# Mutating a minibinder against a LytTR family DNA-binding domain

The surface covered by the binder was a largely hydrophobic patch of strands and loops on a LytTR family transcriptional regulator DNA-binding domain-containing protein from Paenibacillus. The 71-residue minibinder met it with a helix and several strands. All structures and binding outcomes described here were computed, and none was measured.

Target sequence: MDIIGIKLDNRPGLLTDIAEISEFSLYEVNWIDPFRRTAHSAKVPAYHTKDHSFVTLDRLIDLERAYSKFGFKRYDQSTLINEQRVQDKVAAKNGTRIYFVDGSYVIVRSKLNM

Starting binder: MKYFIEPTGSISPVIAEDGRKVYRIFIILYLINLKTGEKREVSSAVSITDSEEKAKQILRLQIKYHKGPVN

Each trial mutated the template, meaning the best design so far, and was compared with it.

## The helix and the flanking strands

Trial 1 combined p.Gln62Glu in the helix with p.Val70Trp in strand 4, and was predicted to weaken binding greatly. Glu62 still lay against the target's Ala19 and Ile21, but lacked the hydrogen bond that Gln62 had made to the Ala19 backbone, perhaps because a carboxylate cannot donate one. Trp70 reached target Thr16 as well as Leu15, while binder Ile5 lost target Leu15 and binder Leu61 lost target Ile6. Either mutation could have been responsible.

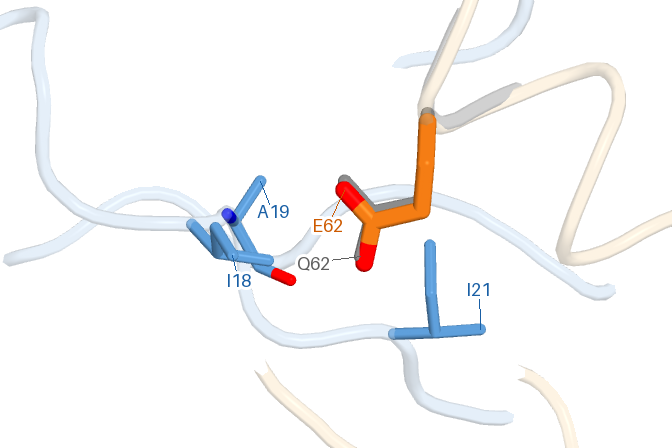
The p.Gln62Glu site beside target Ile18, Ala19 and Ile21, with the old side chain gray, the new one orange and target residues blue. Dashes in these pictures mark polar contacts in a single prediction; the text goes by what most predictions agree on, which may be fewer bonds.

Trial 2 placed p.Leu61Glu in the binder's helix, and computed binding fell sharply. Leu61 had nestled among the target's Ile4, Gly5, Ile6, Ile21, Thr56 and Leu57; with glutamate, no reliable complex emerged. The site probably needed a sizeable nonpolar side chain, and burying a charge there would be costly.

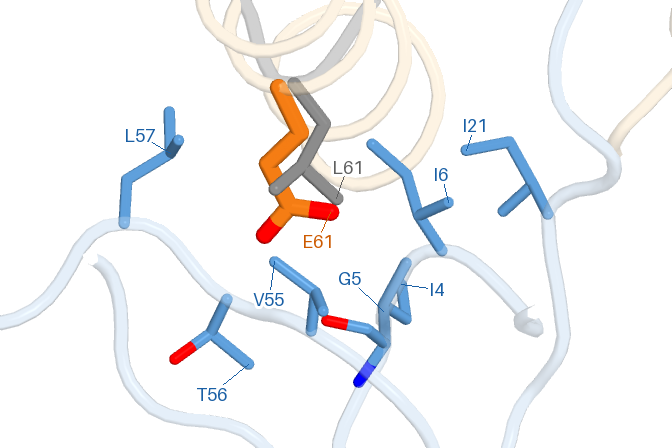
The p.Leu61Glu variant laid onto the earlier pose, among target Ile4, Gly5, Ile6, Ile21, Thr56 and Leu57.

When trial 3 introduced p.Ile5Tyr in strand 1 and p.Lys54His in the helix, the template remained by far the better predicted binder. Tyr5 added target Thr16 to its Leu15 contact, but binder Val70 came away from Leu15. His54 still touched target Ile4 without the salt bridge that Lys54 had formed with target Glu23, as expected of a shorter, mostly uncharged side chain. The two effects could not be separated.

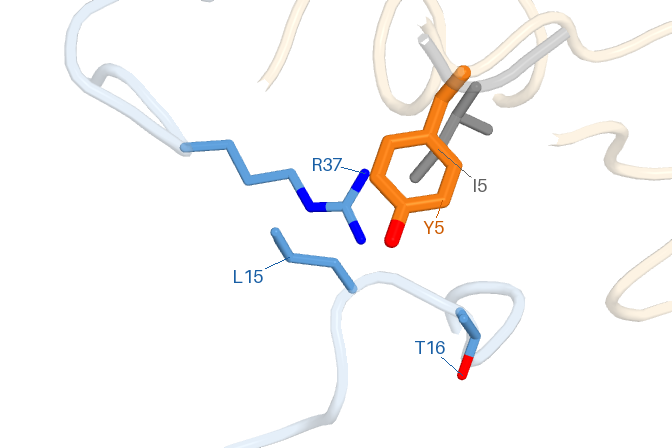
The p.Ile5Tyr site with target Leu15, Thr16 and Arg37.

## Strand 3 along the target loop

Trial 4 assessed p.Val42Lys, and the computed verdict was neutral. Lysine rested on target Thr16 just as valine had, presumably using its hydrocarbon stem while its charge stayed in solvent. The template was kept.

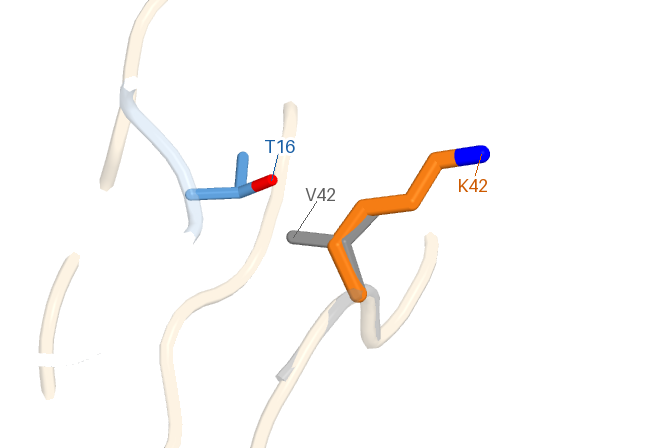
The p.Val42Lys site next to target Thr16.

In trial 5, predicted binding after p.Ala45Gln improved. Both residues touched only target Ile18, so the contacts did not explain the gain, although a longer, flexible side chain may have covered that isoleucine more fully. This variant became the template.

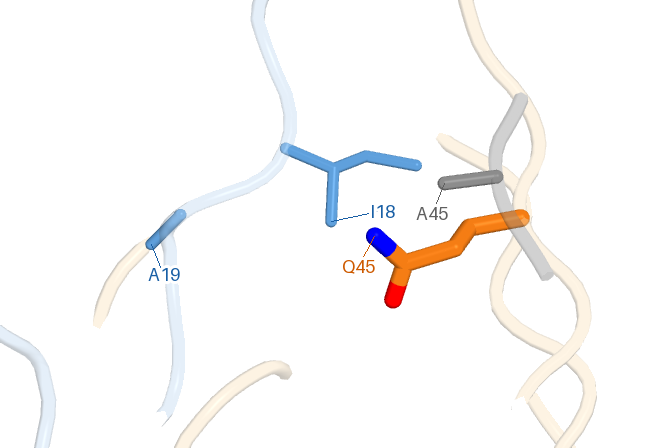
The p.Ala45Gln site near target Ile18 and Ala19.

In trial 6, p.Val42Leu was predicted to weaken binding. Leu42 extended to target Leu15 while keeping Thr16, and binder Ser43 also settled against Thr16. In strand 2, however, binder Ile27 lost target Ile18 and binder Leu29 lost Thr16. Leucine branches farther out than valine and is less slender than lysine, so it may have nudged the target loop away from these neighbours.

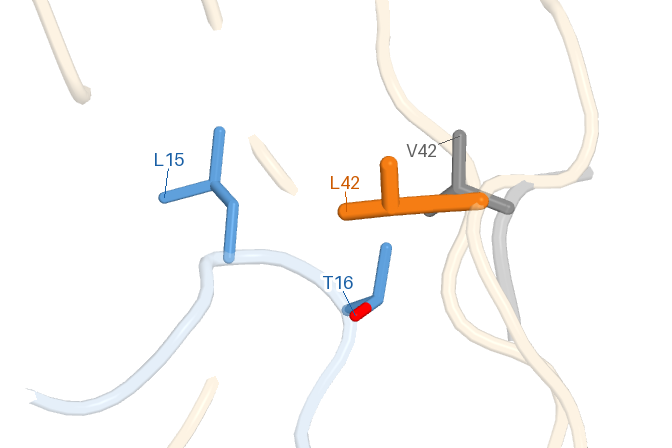
The p.Val42Leu site with target Leu15 and Thr16.

## Around the target's Ile18 and His40

Trial 7 put p.Met1Pro at the binder's N-terminus and p.His66Phe in its helix, and modelled binding dropped steeply. Met1 had touched target His40. His66 had lain against the target's Ile18 and Ala19, hydrogen-bonded to the Ala19 backbone, and used its own backbone to bond with target Arg37. The variant had no dependable pose. Phenylalanine lacks histidine's hydrogen-bonding nitrogens, but this pair alone could not show which mutation mattered.

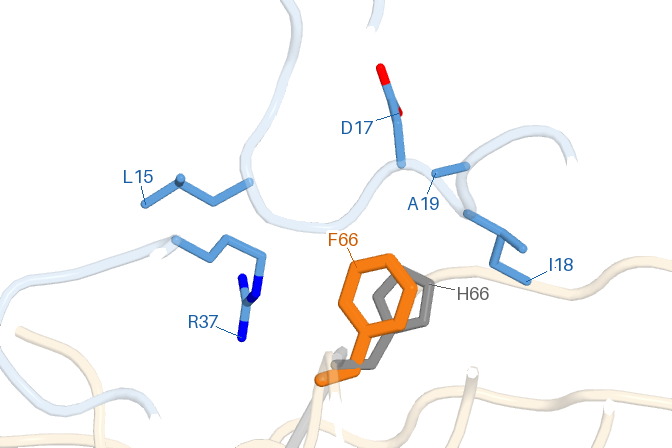
The p.His66Phe site amid target Leu15, Asp17, Ile18, Ala19 and Arg37.

With p.Gln62Phe in trial 8, the template stayed far ahead in predicted binding. Phe62 gave up both the hydrogen bond to the target's Ala19 backbone and the contact with Ile21, leaning on Ile18 instead. Binder Ile27 lost Ile18, and binder Gln57 picked up target Ile4. Like glutamate earlier, phenylalanine offered no side-chain donor, suggesting that the glutamine amide helped hold the helix in position.

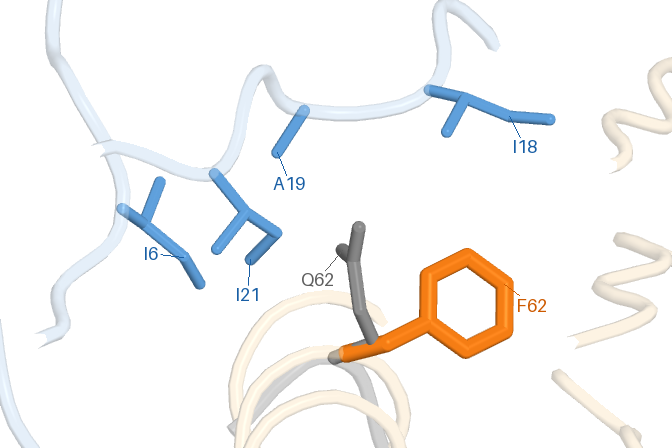
The p.Gln62Phe site with target Ile6, Ile18, Ala19 and Ile21.

Trial 9 examined p.Gln45Phe, which the calculation judged strongly detrimental. Gln45 had rested on target Ile18, whereas the phenylalanine variant could not be placed with confidence. Since alanine and glutamine had both fitted, a broad, rigid ring was probably too much for this space, despite the hydrophobic partner.

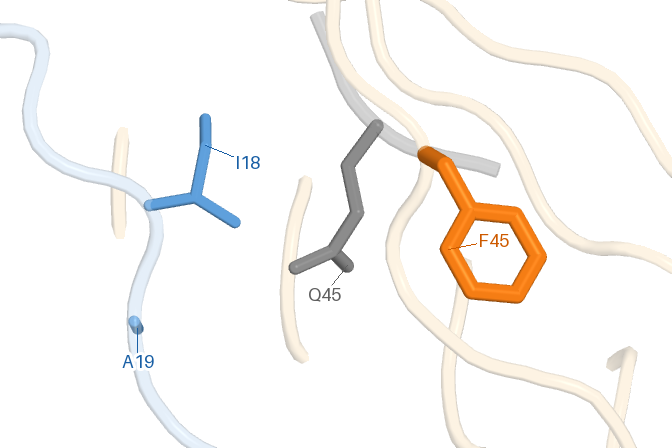
The p.Gln45Phe site facing target Ile18 and Ala19.

After p.Ser43Glu in strand 3 and p.Pro69Val in strand 4, predicted binding in trial 10 deteriorated markedly. Glu43 kept target Ile18 but lost the serine's hydrogen bond to the target's Thr16 backbone. Where Pro69 had sat against target His40, Val69 only grazed it and Thr38. Both losses were plausible causes, and neither was tested alone.

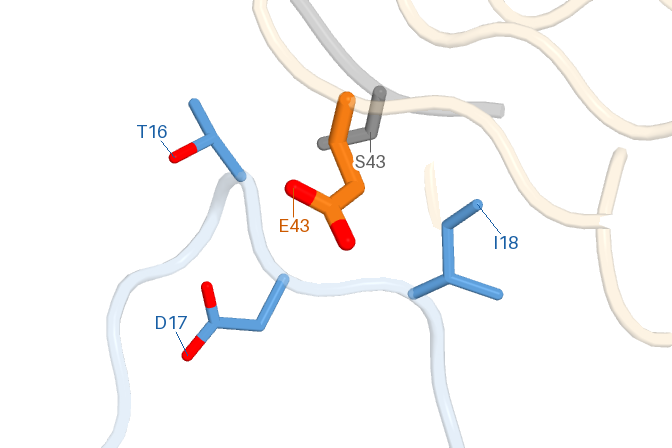
The p.Ser43Glu site alongside target Thr16, Asp17 and Ile18.

## The helix near the target's Ile6 and Arg37

In trial 11, p.Tyr65Trp was predicted to leave binding essentially unchanged. The larger ring kept the target's Ile6 and Arg37, left Ala19, and reached Leu8, Phe35 and Val55; the backbone hydrogen bond from this position to Arg37 survived. Next door, binder His66 lost its packing on Ala19 and its own backbone bond to Arg37. Gains and losses may have cancelled, and the template retained tyrosine.

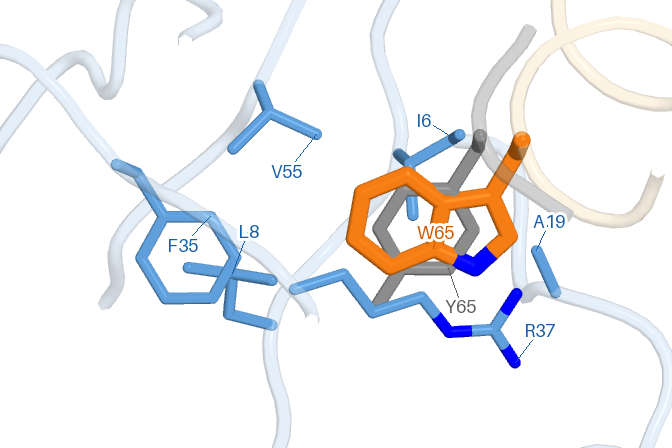
The p.Tyr65Trp site among target Ile6, Leu8, Ala19, Phe35, Arg37 and Val55.

Trial 12 brought p.Gln45Ala and p.His66Phe into the binder, and computed binding was much weaker. No trustworthy pose remained to show the fate of position 45's contact with target Ile18 or of the histidine's hydrogen bonds. Reverting to alanine presumably gave up the earlier gain, but the starting design had bound in the model with Ala45, so suspicion fell mainly on Phe66.

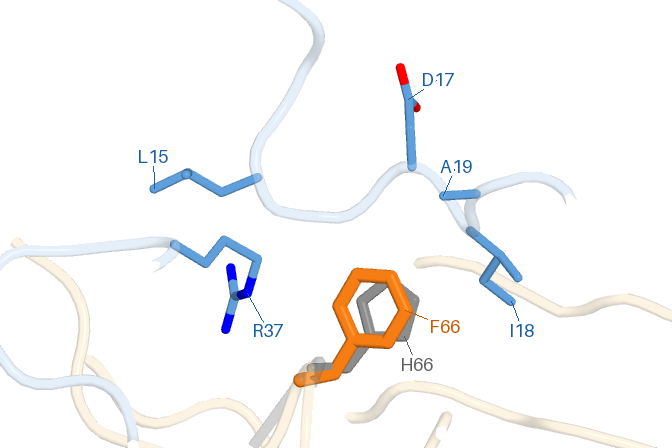
The p.His66Phe mutation with target Leu15, Asp17, Ile18, Ala19 and Arg37.

Once trial 13 applied p.Leu61Ala and, in the loop after the helix, p.Lys67Asp, the template was predicted to be much the stronger binder. The variant's position on the target was uncertain. Lys67 had only brushed target Arg37, while Leu61 had filled the hydrophobic site around the target's Ile4, Ile6 and Ile21. Emptying that site seemed the likelier cause, though the charge reversal could have contributed.

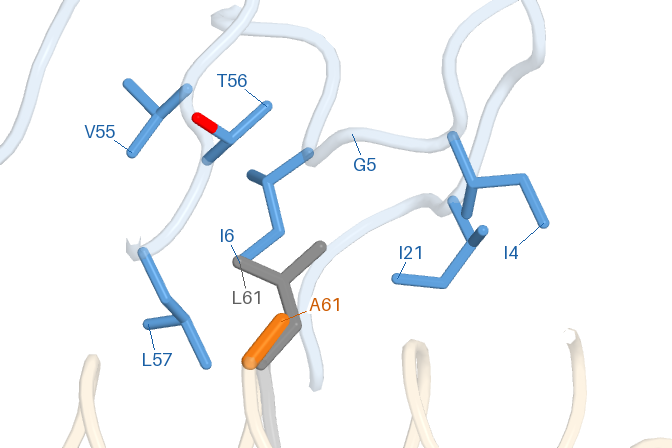
The p.Leu61Ala variant superposed on the earlier pose, with target Ile4, Gly5, Ile6, Ile21, Thr56 and Leu57.

## The interface rim and the helix end

Trial 14 paired p.Met1Pro with p.Glu41Lys in strand 3, and the computed verdict was beneficial. Pro1 touched target His40 as methionine had, and neither residue at position 41 made a lasting target contact. The contacts therefore left the gain unexplained. A stiffer terminus or a better charge balance with the acidic target might have helped, but neither mutation could be credited alone. Both entered the template.

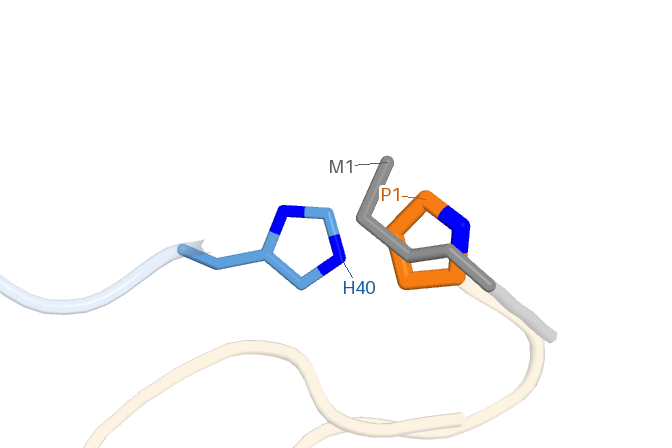
The p.Met1Pro site beside target His40.

In trial 15, predicted binding after p.His66Phe alone worsened severely, and no convincing complex formed. This isolated the mutation that trials 7 and 12 had shared. Phenylalanine could supply a ring for target Ile18 but not the side-chain hydrogen bond to the Ala19 backbone, which suggested that this polar link mattered more than extra hydrophobicity.

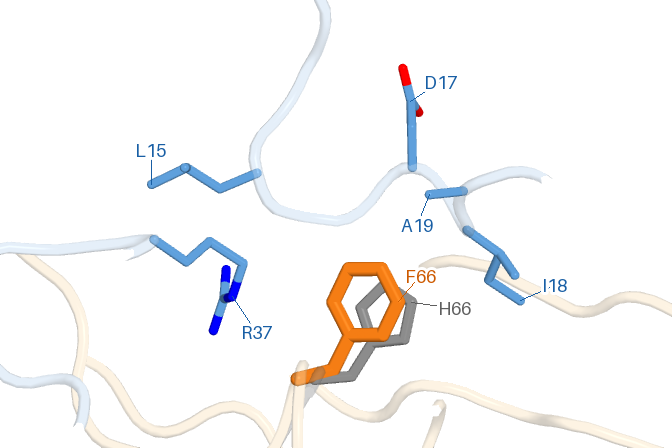
The p.His66Phe site surrounded by target Leu15, Asp17, Ile18, Ala19 and Arg37.

In trial 16, p.Val42Lys together with p.His66Phe was predicted to weaken binding, though less severely than p.His66Phe alone. A pose formed with rearranged contacts. Lys42 left target Thr16 for a salt bridge with target Asp17, and Phe66 lay against Asp17, Ala19 and Arg37 without the histidine's hydrogen bonds. The binder's Leu29 and Ser43 also met Asp17, and its Gln45 bonded to the Ala19 backbone. Meanwhile its Ile5, Ile27 and Leu29 lost target Leu15, Ile18 and Thr16, respectively. The salt bridge may have supported this alternative fit, but the template stood.

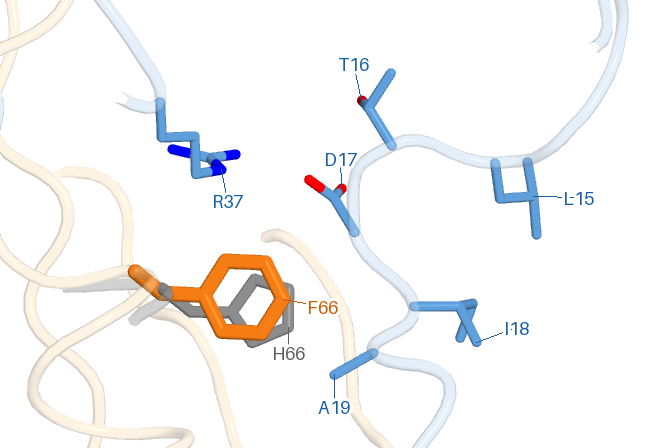
The p.His66Phe site with target Leu15, Thr16, Asp17, Ile18, Ala19 and Arg37.

## The whole interface

The best design came from trial 14 and carried p.Met1Pro, p.Glu41Lys and p.Ala45Gln. It was predicted to bind better than the starting design, with a confidently modelled interface.

Final binder: PKYFIEPTGSISPVIAEDGRKVYRIFIILYLINLKTGEKRKVSSQVSITDSEEKAKQILRLQIKYHKGPVN

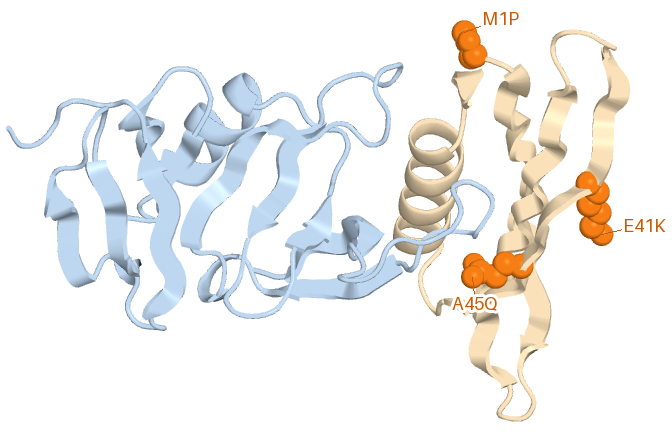
The final complex, with the target pale blue, the binder pale orange and side chains that differ from the start as orange spheres.

The predictions favored a helix combining hydrophobic packing with hydrogen bonds to the target's backbone. Binder position 61 suited leucine, filling the site among target Ile4, Ile6, Ile21 and Leu57. The binder's Gln62 and His66 both bonded to the target's Ala19 backbone, while position 65 accepted either tyrosine or tryptophan near target Ile6 and Arg37.

On the binder's strands, the models preferred glutamine at 45 over target Ile18 and accepted valine or lysine at 42. Pro1 and Lys41 were favored as a pair. With weaker evidence from paired mutations, the predictions also supported keeping Ser43 for the target's Thr16 backbone, Lys54 for its Glu23, Pro69 for its His40, and Ile5 and Val70 for its Leu15.

The choices to avoid were a charged or, probably, a very small residue at 61, leucine at 42, and phenylalanine at 45, 62 or 66. In these models, added hydrophobic bulk did not make up for lost hydrogen bonds or displaced neighbours.